A phenylalanine on a helix of the target, a bacterial universal stress protein, sits amid hydrophobic side chains from a 94-residue minibinder. All structures and binding effects described here are computed, not measured in a laboratory.

Target sequence: MANFNKILFPIDFSRVSPVIVPWVRMMAEKFGAEIHLLFVARRMEHLSTVYVAQATLESFAAEFVKGSEAKIEEFANTHFKDMPACKTKVIMGDAAEEIIRYVESQKIDLVVMGTHGRKGLDRIMFGSVAERVIKSSPAPVLSINPYRLPKEEGGIGK

Starting binder: DDDDEEEEEEEEEEEEEEEEEELLEELINMPRIFMDFLLKRLEKKGNPDHKRTREEYERAFEEFLKQLKNAPPEEYDKLFSEFIKEMLLLAKKN

Backbone model:
């Protein structure tokens, strides 16, 4: 029998991320799981150094990581302050690859994440990422379509 | 058969628009997080110029958005890099 002791919630700080929170909370409460919040930040190696010195890009990356760490901690305090165990992490890299790597290294039992819907042309950052994670994750993935949820339950579709 | 082909083309165009919007939104979110963090730090230090610095960042960010929306994707790295350089210069002055 599978048990969910560690739940991973990858977030992108979009307005969709809070819509997923009730599902993460429900699963964590039902199974007594610790919650892992993960933000995967885009790698800066894609940026051309022809226009900006390498040291300048490194300075930006350092400040961006600090800002992201502050923002994910603020998210945790807003939505999970009353939960017994909530961990936060910021990783630089490709979102799907780092999510899967995190599942393996931290022995995550369940991934809870949002998916992309077409209604209203609103998008979450994890549309293509969610597809890749679902196909490759070693742990089960609970996917939530935020556009299929009723508005009373925090959905953003109508 | 022609109806089926037309429907597939419309779905592909919608997916390409959604992918482009997702990329643009990602390119916007990174500078926004960076800017918010720096401006909050300036406010905590009690820097007397923090309101002017915020206005300068916001003006530069709006110009960056205009350039990004009007540019082809191969120019995104250039525009993003130039904006980051401007933001870091403003942060260094304060």
């Amino acid at each position: 029998m599978a048990n969910f002791n560690k739940i991973l919630f990858p977030i992108d700080f979009s307005r969709v991320s809070p819509v997923i929170v009730p599902w993460v909370r429900m699963m964590a409460e039902k199974f007594g799981a610790e919650i892992h919040l993960l933000f995967v930040a885009r790698r800066m190696e894609h940026l051309s150094t022809v226009y900006v010195a390498q040291a300048t890009l490194e300075s930006f990356a350092a400040e961006f990581v600090k800002g992201s760490e502050a923002k994910i901690e603020e998210f945790a305090n807003t939505h999970f302050k009353d939960m017994p165990a909530c961990k936060t992490k910021v990783i630089m890299g490709d979102a799907a690859e780092e999510i899967i790597r995190y599942v393996e290294s931290q022995k995550i039992d369940l991934v809870v994440m949002g998916t992309h819907g077409r209604k209203g042309l609103d998008r979450i950052m994890f549309g293509s990422v969610a597809e890749r994670v679902i196909k490759s994750s070693p742990a089960p993935v609970l996917s939530i379509n935020p556009y299929r949820l009723p508005k009373e339950e925090g959905g953003i579709g109508k | 058969d022609d109806d089926d082909e037309e429907e597939e083309e419309e779905e592909e165009e919608e997916e390409e628009e959604e992918e482009e919007e997702e990329l643009l939104e990602e390119l916007i979110n990174m500078p926004r997080i960076f800017m918010d963090f720096l401006l909050k730090r300036l406010e905590k230090k009690g820097n007397p110029d923090h309101k002017r610095t915020r206005e300068e960042y916001e003006r530069a960010f709006e110009e960056f958005l205009k350039q990004l929306k009007n540019a082809p994707p191969e120019e995104y790295d250039k525009l993003f890099s130039e904006f980051i350089k401007e933001m870091l210069l403003l942060a260094k002055k304060n």

That phenylalanine is the target's Phe60, touched by Phe34 on binder helix 1 and by Phe80, Ile84 and Leu88 on binder helix 3. Every substitution below is in the binder, and each design is compared with the reference, the best design so far.

## Design 1: Glu18→Lys + Glu25→Asp

On helix 1, Glu18 hydrogen-bonds to the target's His116, while Glu25 has no steady partner. The pair is computed to leave binding about the same and is not kept. The binder shifts, Lys18 pairing with target Glu131 and Asp25 touching target Arg118, so new contacts may offset lost ones.

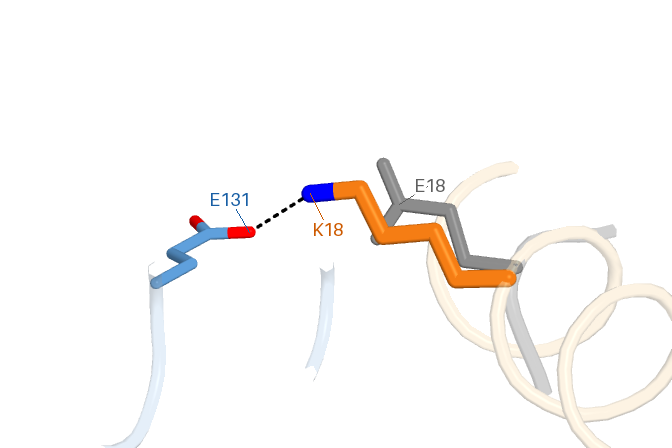
Glu18→Lys with target Glu131, showing the old side chain in gray, the new in orange and the target residue in blue. Here and below, any dashes link polar atoms that lie close in one sampled model; a bond that most other predictions lack is treated as absent in the text.

## Design 2: Arg41→Lys

Arg41, on helix 1, forms a salt bridge with the target's Glu63. With lysine, predicted binding ends up worse. No reliable pose emerges, but since the charge is preserved, arginine's reach or forked tip probably matters.

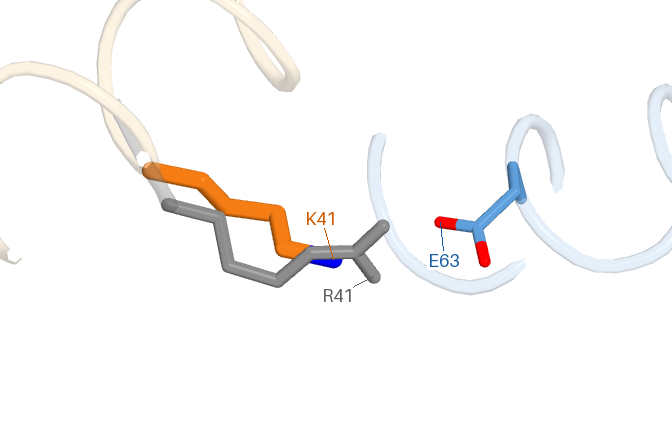
Arg41→Lys with target Glu63.

## Design 3: Glu26→Asp

Glu26, on helix 1, pairs with the target's Arg42. With aspartate, the binder is predicted to grip far better, and this becomes the reference. Asp26 keeps the salt bridge and also rests against Arg42, which trades its contact with binder Met30 for one with Leu23. Binder Asp77 gains contacts with target His46 and Tyr51. The shorter side chain may let both helices settle closer.

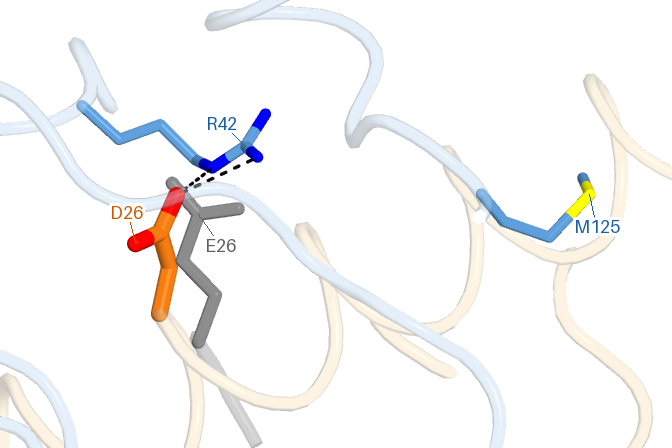
Glu26→Asp with target Arg42 and Met125.

## Design 4: Glu22→Pro

Glu22, on helix 1, touches the target's Gly127 and hydrogen-bonds to its Ser128, at both backbone and side chain. Computed binding is far weaker, with no dependable pose. Proline cannot make those bonds and probably distorts the helix too.

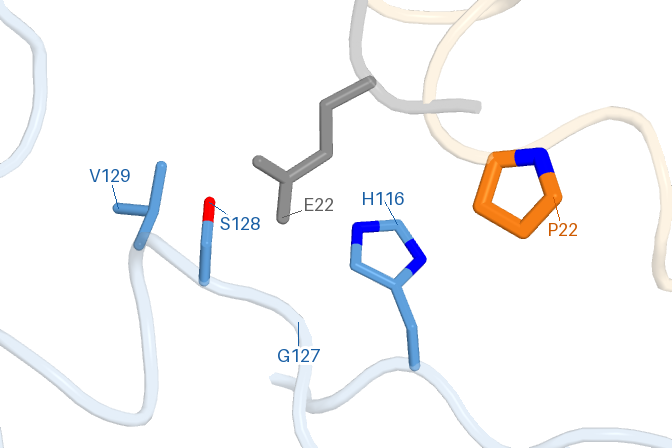
Glu22→Pro with target His116, Gly127, Ser128 and Val129.

## Design 5: Phe80→Val

Phe80, on helix 3, nestles against the target's Met44, Leu47 and Phe60. The modelled binder ends up binding far worse. Its placement is uncertain, but valine is likely too small to span this hydrophobic patch.

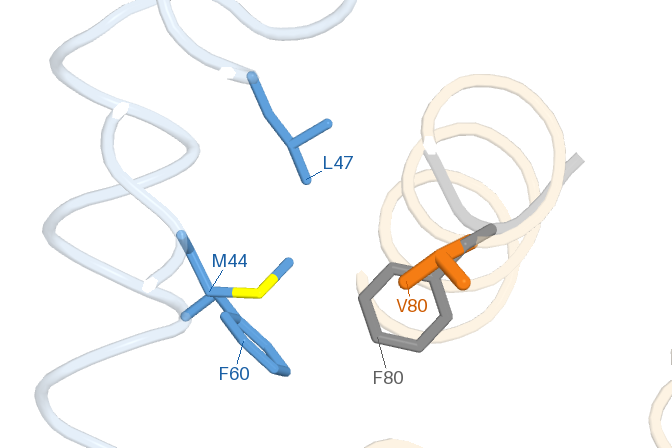
Phe80→Val with target Met44, Leu47 and Phe60.

## Design 6: Glu22→Asp + Arg41→Lys

Both substitutions preserve charge, at positions that bond to the target's Ser128 and Glu63 respectively. The predicted grip is far worse, and no clear pose emerges. Lys41 is already unfavorable alone, and aspartate may add to the loss by falling short of target Ser128.

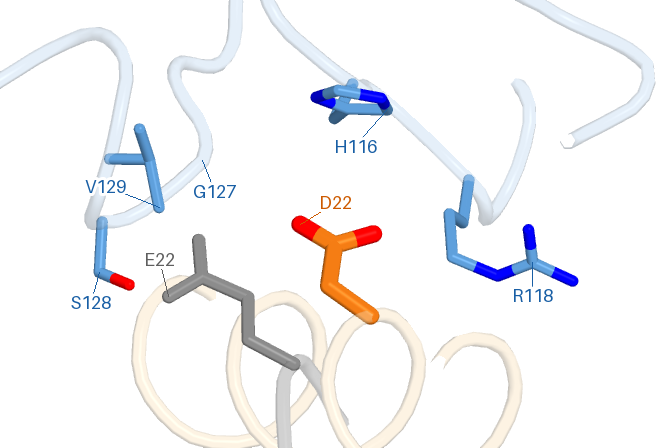
Glu22→Asp with target His116, Arg118, Gly127 and Ser128.

## Design 7: Ile33→Leu + Lys85→Phe

Ile33, on helix 1, sits among the target's Phe13, Phe39, Phe64 and Gly67. Lys85, on helix 3, touches target Val52 and hydrogen-bonds to the backbone of target Tyr51. The computation gives far weaker binding and no trustworthy pose. Leucine's different branching, the loss of lysine's hydrogen bond, or both could be responsible.

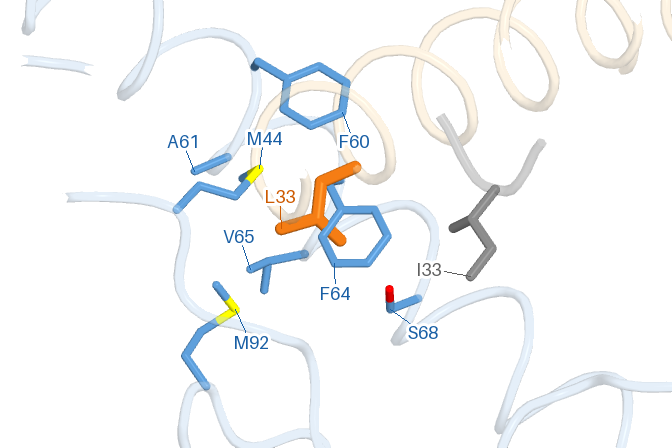
Ile33→Leu with target Met44, Phe60, Phe64 and Ser68.

## Design 8: Phe37→Asn

Phe37, on helix 1, lies across the target's Lys66, Gly67 and Ala70. Predicted binding ends up far worse. Asn37 still touches Gly67 and hydrogen-bonds to target Glu63, while binder Glu14 loses its hold on target Arg123 and Met125. A small amide seems a poor replacement for a ring over this flat surface.

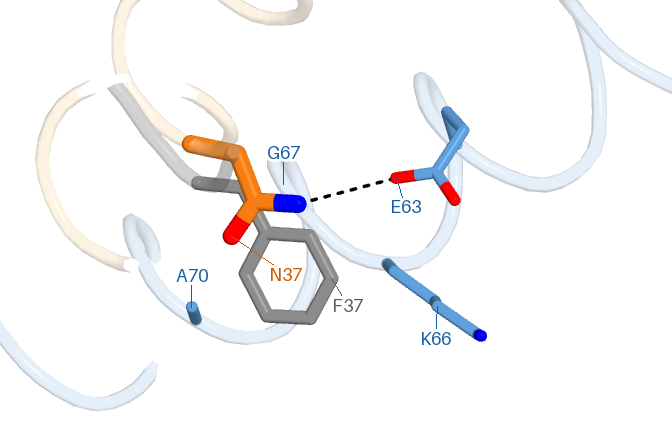
Phe37→Asn with target Glu63, Lys66, Gly67 and Ala70.

## Design 9: Phe37→His + Ala60→Gly

The same ring over target Gly67 changes along with binder Ala60, a helix 2 residue without steady target contact. This binder is expected to grip better, and both substitutions enter the reference. His37 covers target Lys66 and Gly67, while binder Gly60 stays out of contact. A flat but more polar ring may suit these charged surroundings, though neither substitution is tested alone.

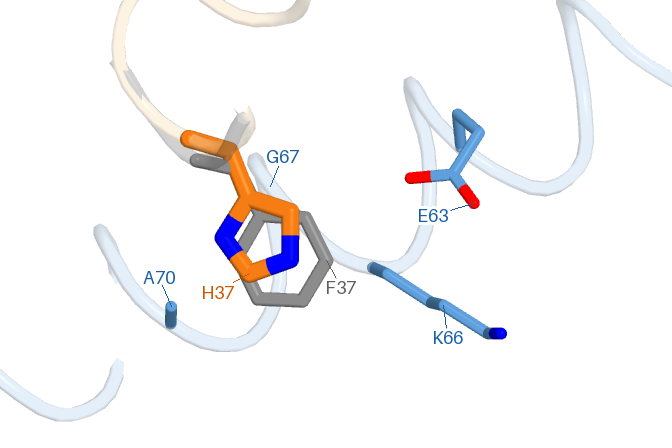
Phe37→His with target Glu63, Lys66, Gly67 and Ala70.

## Design 10: Glu21→Asp + Phe80→Tyr

Glu21, on helix 1, grazes the target's Lys119, and Phe80 fills the patch beside target Phe60. Binding is computed to be far weaker. The binder shifts, Asp21 has no steady partner, and Tyr80 only brushes target His46 and Leu47. The patch probably rejects the added hydroxyl, although Asp21 may contribute.

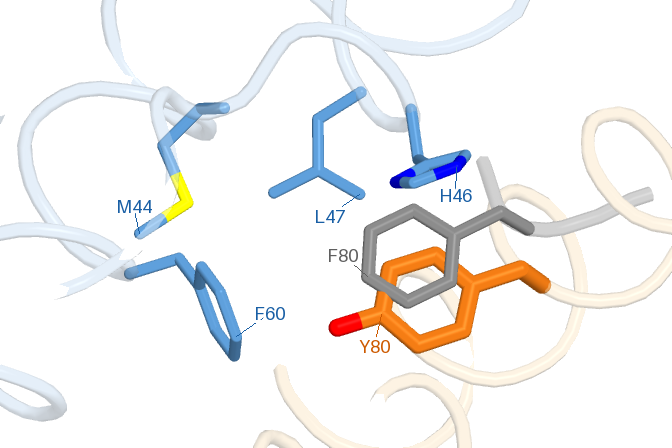
Phe80→Tyr with target Met44, His46, Leu47 and Phe60.

## Design 11: Ala91→Leu

Ala91, on helix 3, makes no lasting target contact. With leucine, modelled binding ends up worse. Leu91 finds no partner either, and binder Asp26 stops resting against target Arg42. The local contacts do not explain the loss.

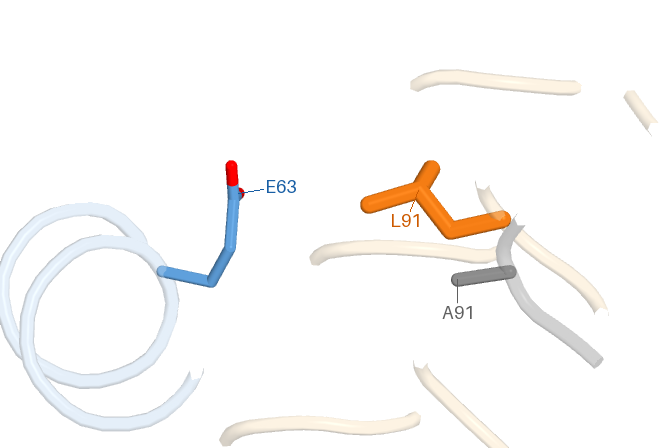
Ala91→Leu with target Glu63.

## Design 12: Met87→Asp

Met87, on helix 3, leans on the target's Phe60. With aspartate, the predicted grip is far worse, and the binder cannot be placed reliably. Burying a negative charge against an aromatic ring is the likely cost.

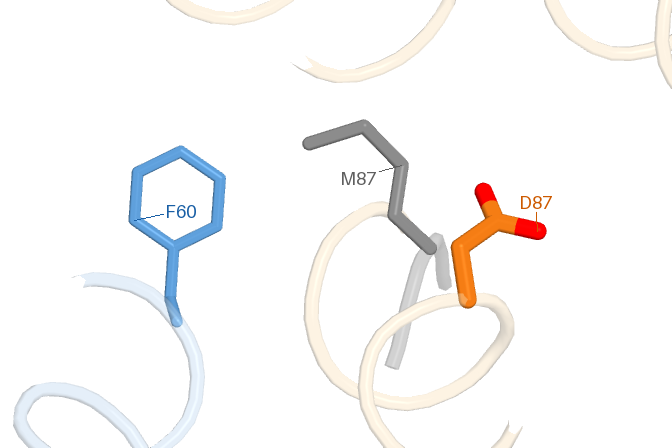
Met87→Asp with target Phe60.

## Design 13: Glu21→Arg + Ile33→Lys

Glu21 only skims the target's Lys119, whereas Ile33 tucks against its Phe13, Phe64, Gly67 and Lys71. The pair gives far weaker computed binding and no settled pose. A charge among those phenylalanines is the likelier cause, but Arg21 might also repel target Lys119.

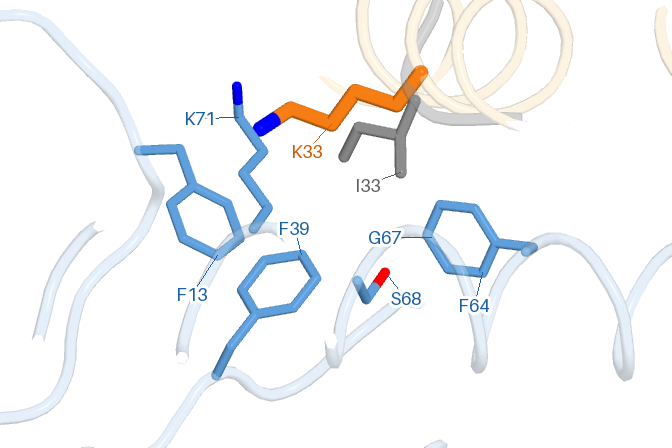
Ile33→Lys with target Phe13, Phe39, Phe64 and Lys71.

## Design 14: Leu88→Met

Leu88, on helix 3, touches the target's Thr56, Ser59 and Phe60. Predicted binding ends up better, and Met88 joins the reference. It touches the same residues, while binder Met30 loses contact with Phe60, so the contacts alone do not explain the gain. An unbranched, flexible chain may simply fit more comfortably.

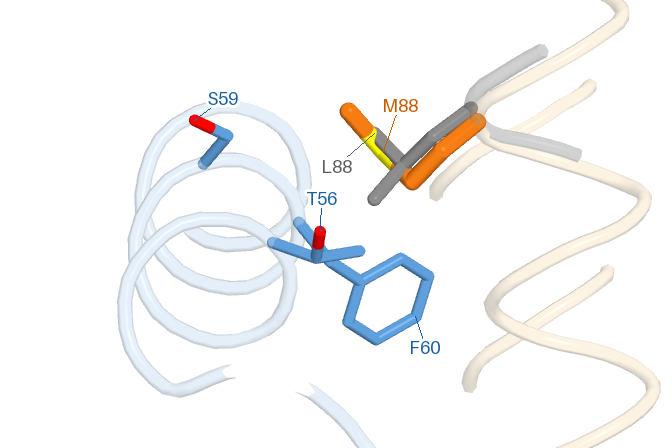
Leu88→Met with target Thr56, Ser59 and Phe60.

## Design 15: Asn29→Thr + Ala91→Leu

Neither Asn29, on helix 1, nor Ala91 steadily touches the target. With both replaced, the binder is predicted to grip worse. Thr29 grazes target Asp12 and Phe39, and Leu91 now reaches target Glu63, but binder Glu14 and Glu17 lose their salt bridges to target Arg123 and Arg118. Leu91, unfavorable alone, may account for the decline.

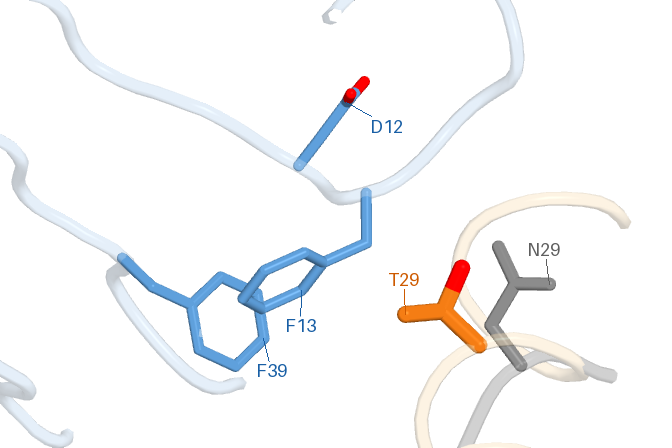
Asn29→Thr with target Asp12, Phe13 and Phe39.

## Design 16: Phe34→Val + Ile84→Met

Both residues touch the target's Phe60, and Phe34 also meets its Glu63. Computed binding is essentially unaltered, so the reference stands. Both new residues keep those partners, with Val34 adding target Phe64 and Met84 adding target Leu57, while binder Ile33 loses some packing. These positions may tolerate other hydrophobic shapes, or the two effects may cancel.

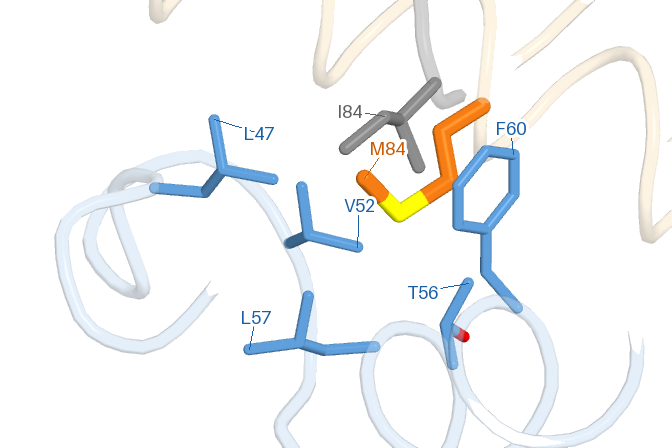
Ile84→Met with target Leu47, Val52, Leu57 and Phe60.

## What the target wants

The best design overall is design 14, carrying Glu26→Asp + Phe37→His + Ala60→Gly + Leu88→Met. It is predicted to bind far better than the start, through a confidently modelled interface.

Final binder: DDDDEEEEEEEEEEEEEEEEEELLEDLINMPRIFMDHLLKRLEKKGNPDHKRTREEYERGFEEFLKQLKNAPPEEYDKLFSEFIKEMMLLAKKN

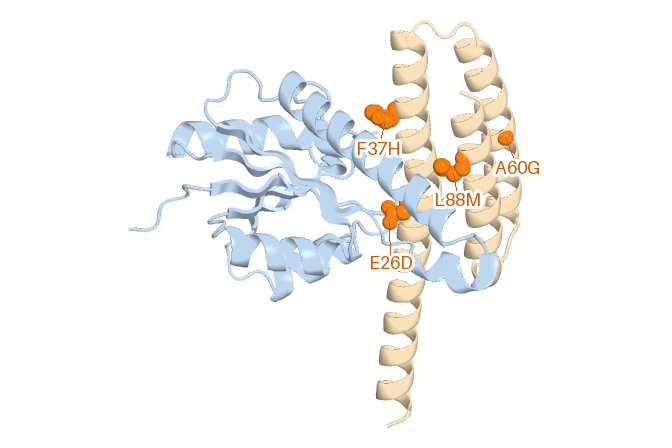
The final complex, with the target pale blue, the binder pale orange and side chains that differ from the start as orange spheres.

The predictions favor a hydrophobic center around the target's Phe60, built from binder positions 34, 80, 84, 87 and 88. They prefer phenylalanine at 80 and methionine at 87 and 88, with some apparent freedom at 34 and 84. On binder helix 1, they favor isoleucine at 33 among the target's phenylalanines and a flat ring at 37 over target Gly67.

Around that center, they favor polar side chains of the appropriate reach: binder Glu22 for target Ser128, the shorter Asp26 for target Arg42, and Arg41 for target Glu63. They argue against charged or polar groups in the hydrophobic center, a small residue at binder position 80, proline at 22 and leucine at 91. Even a substitution that preserves charge can move predicted binding sharply.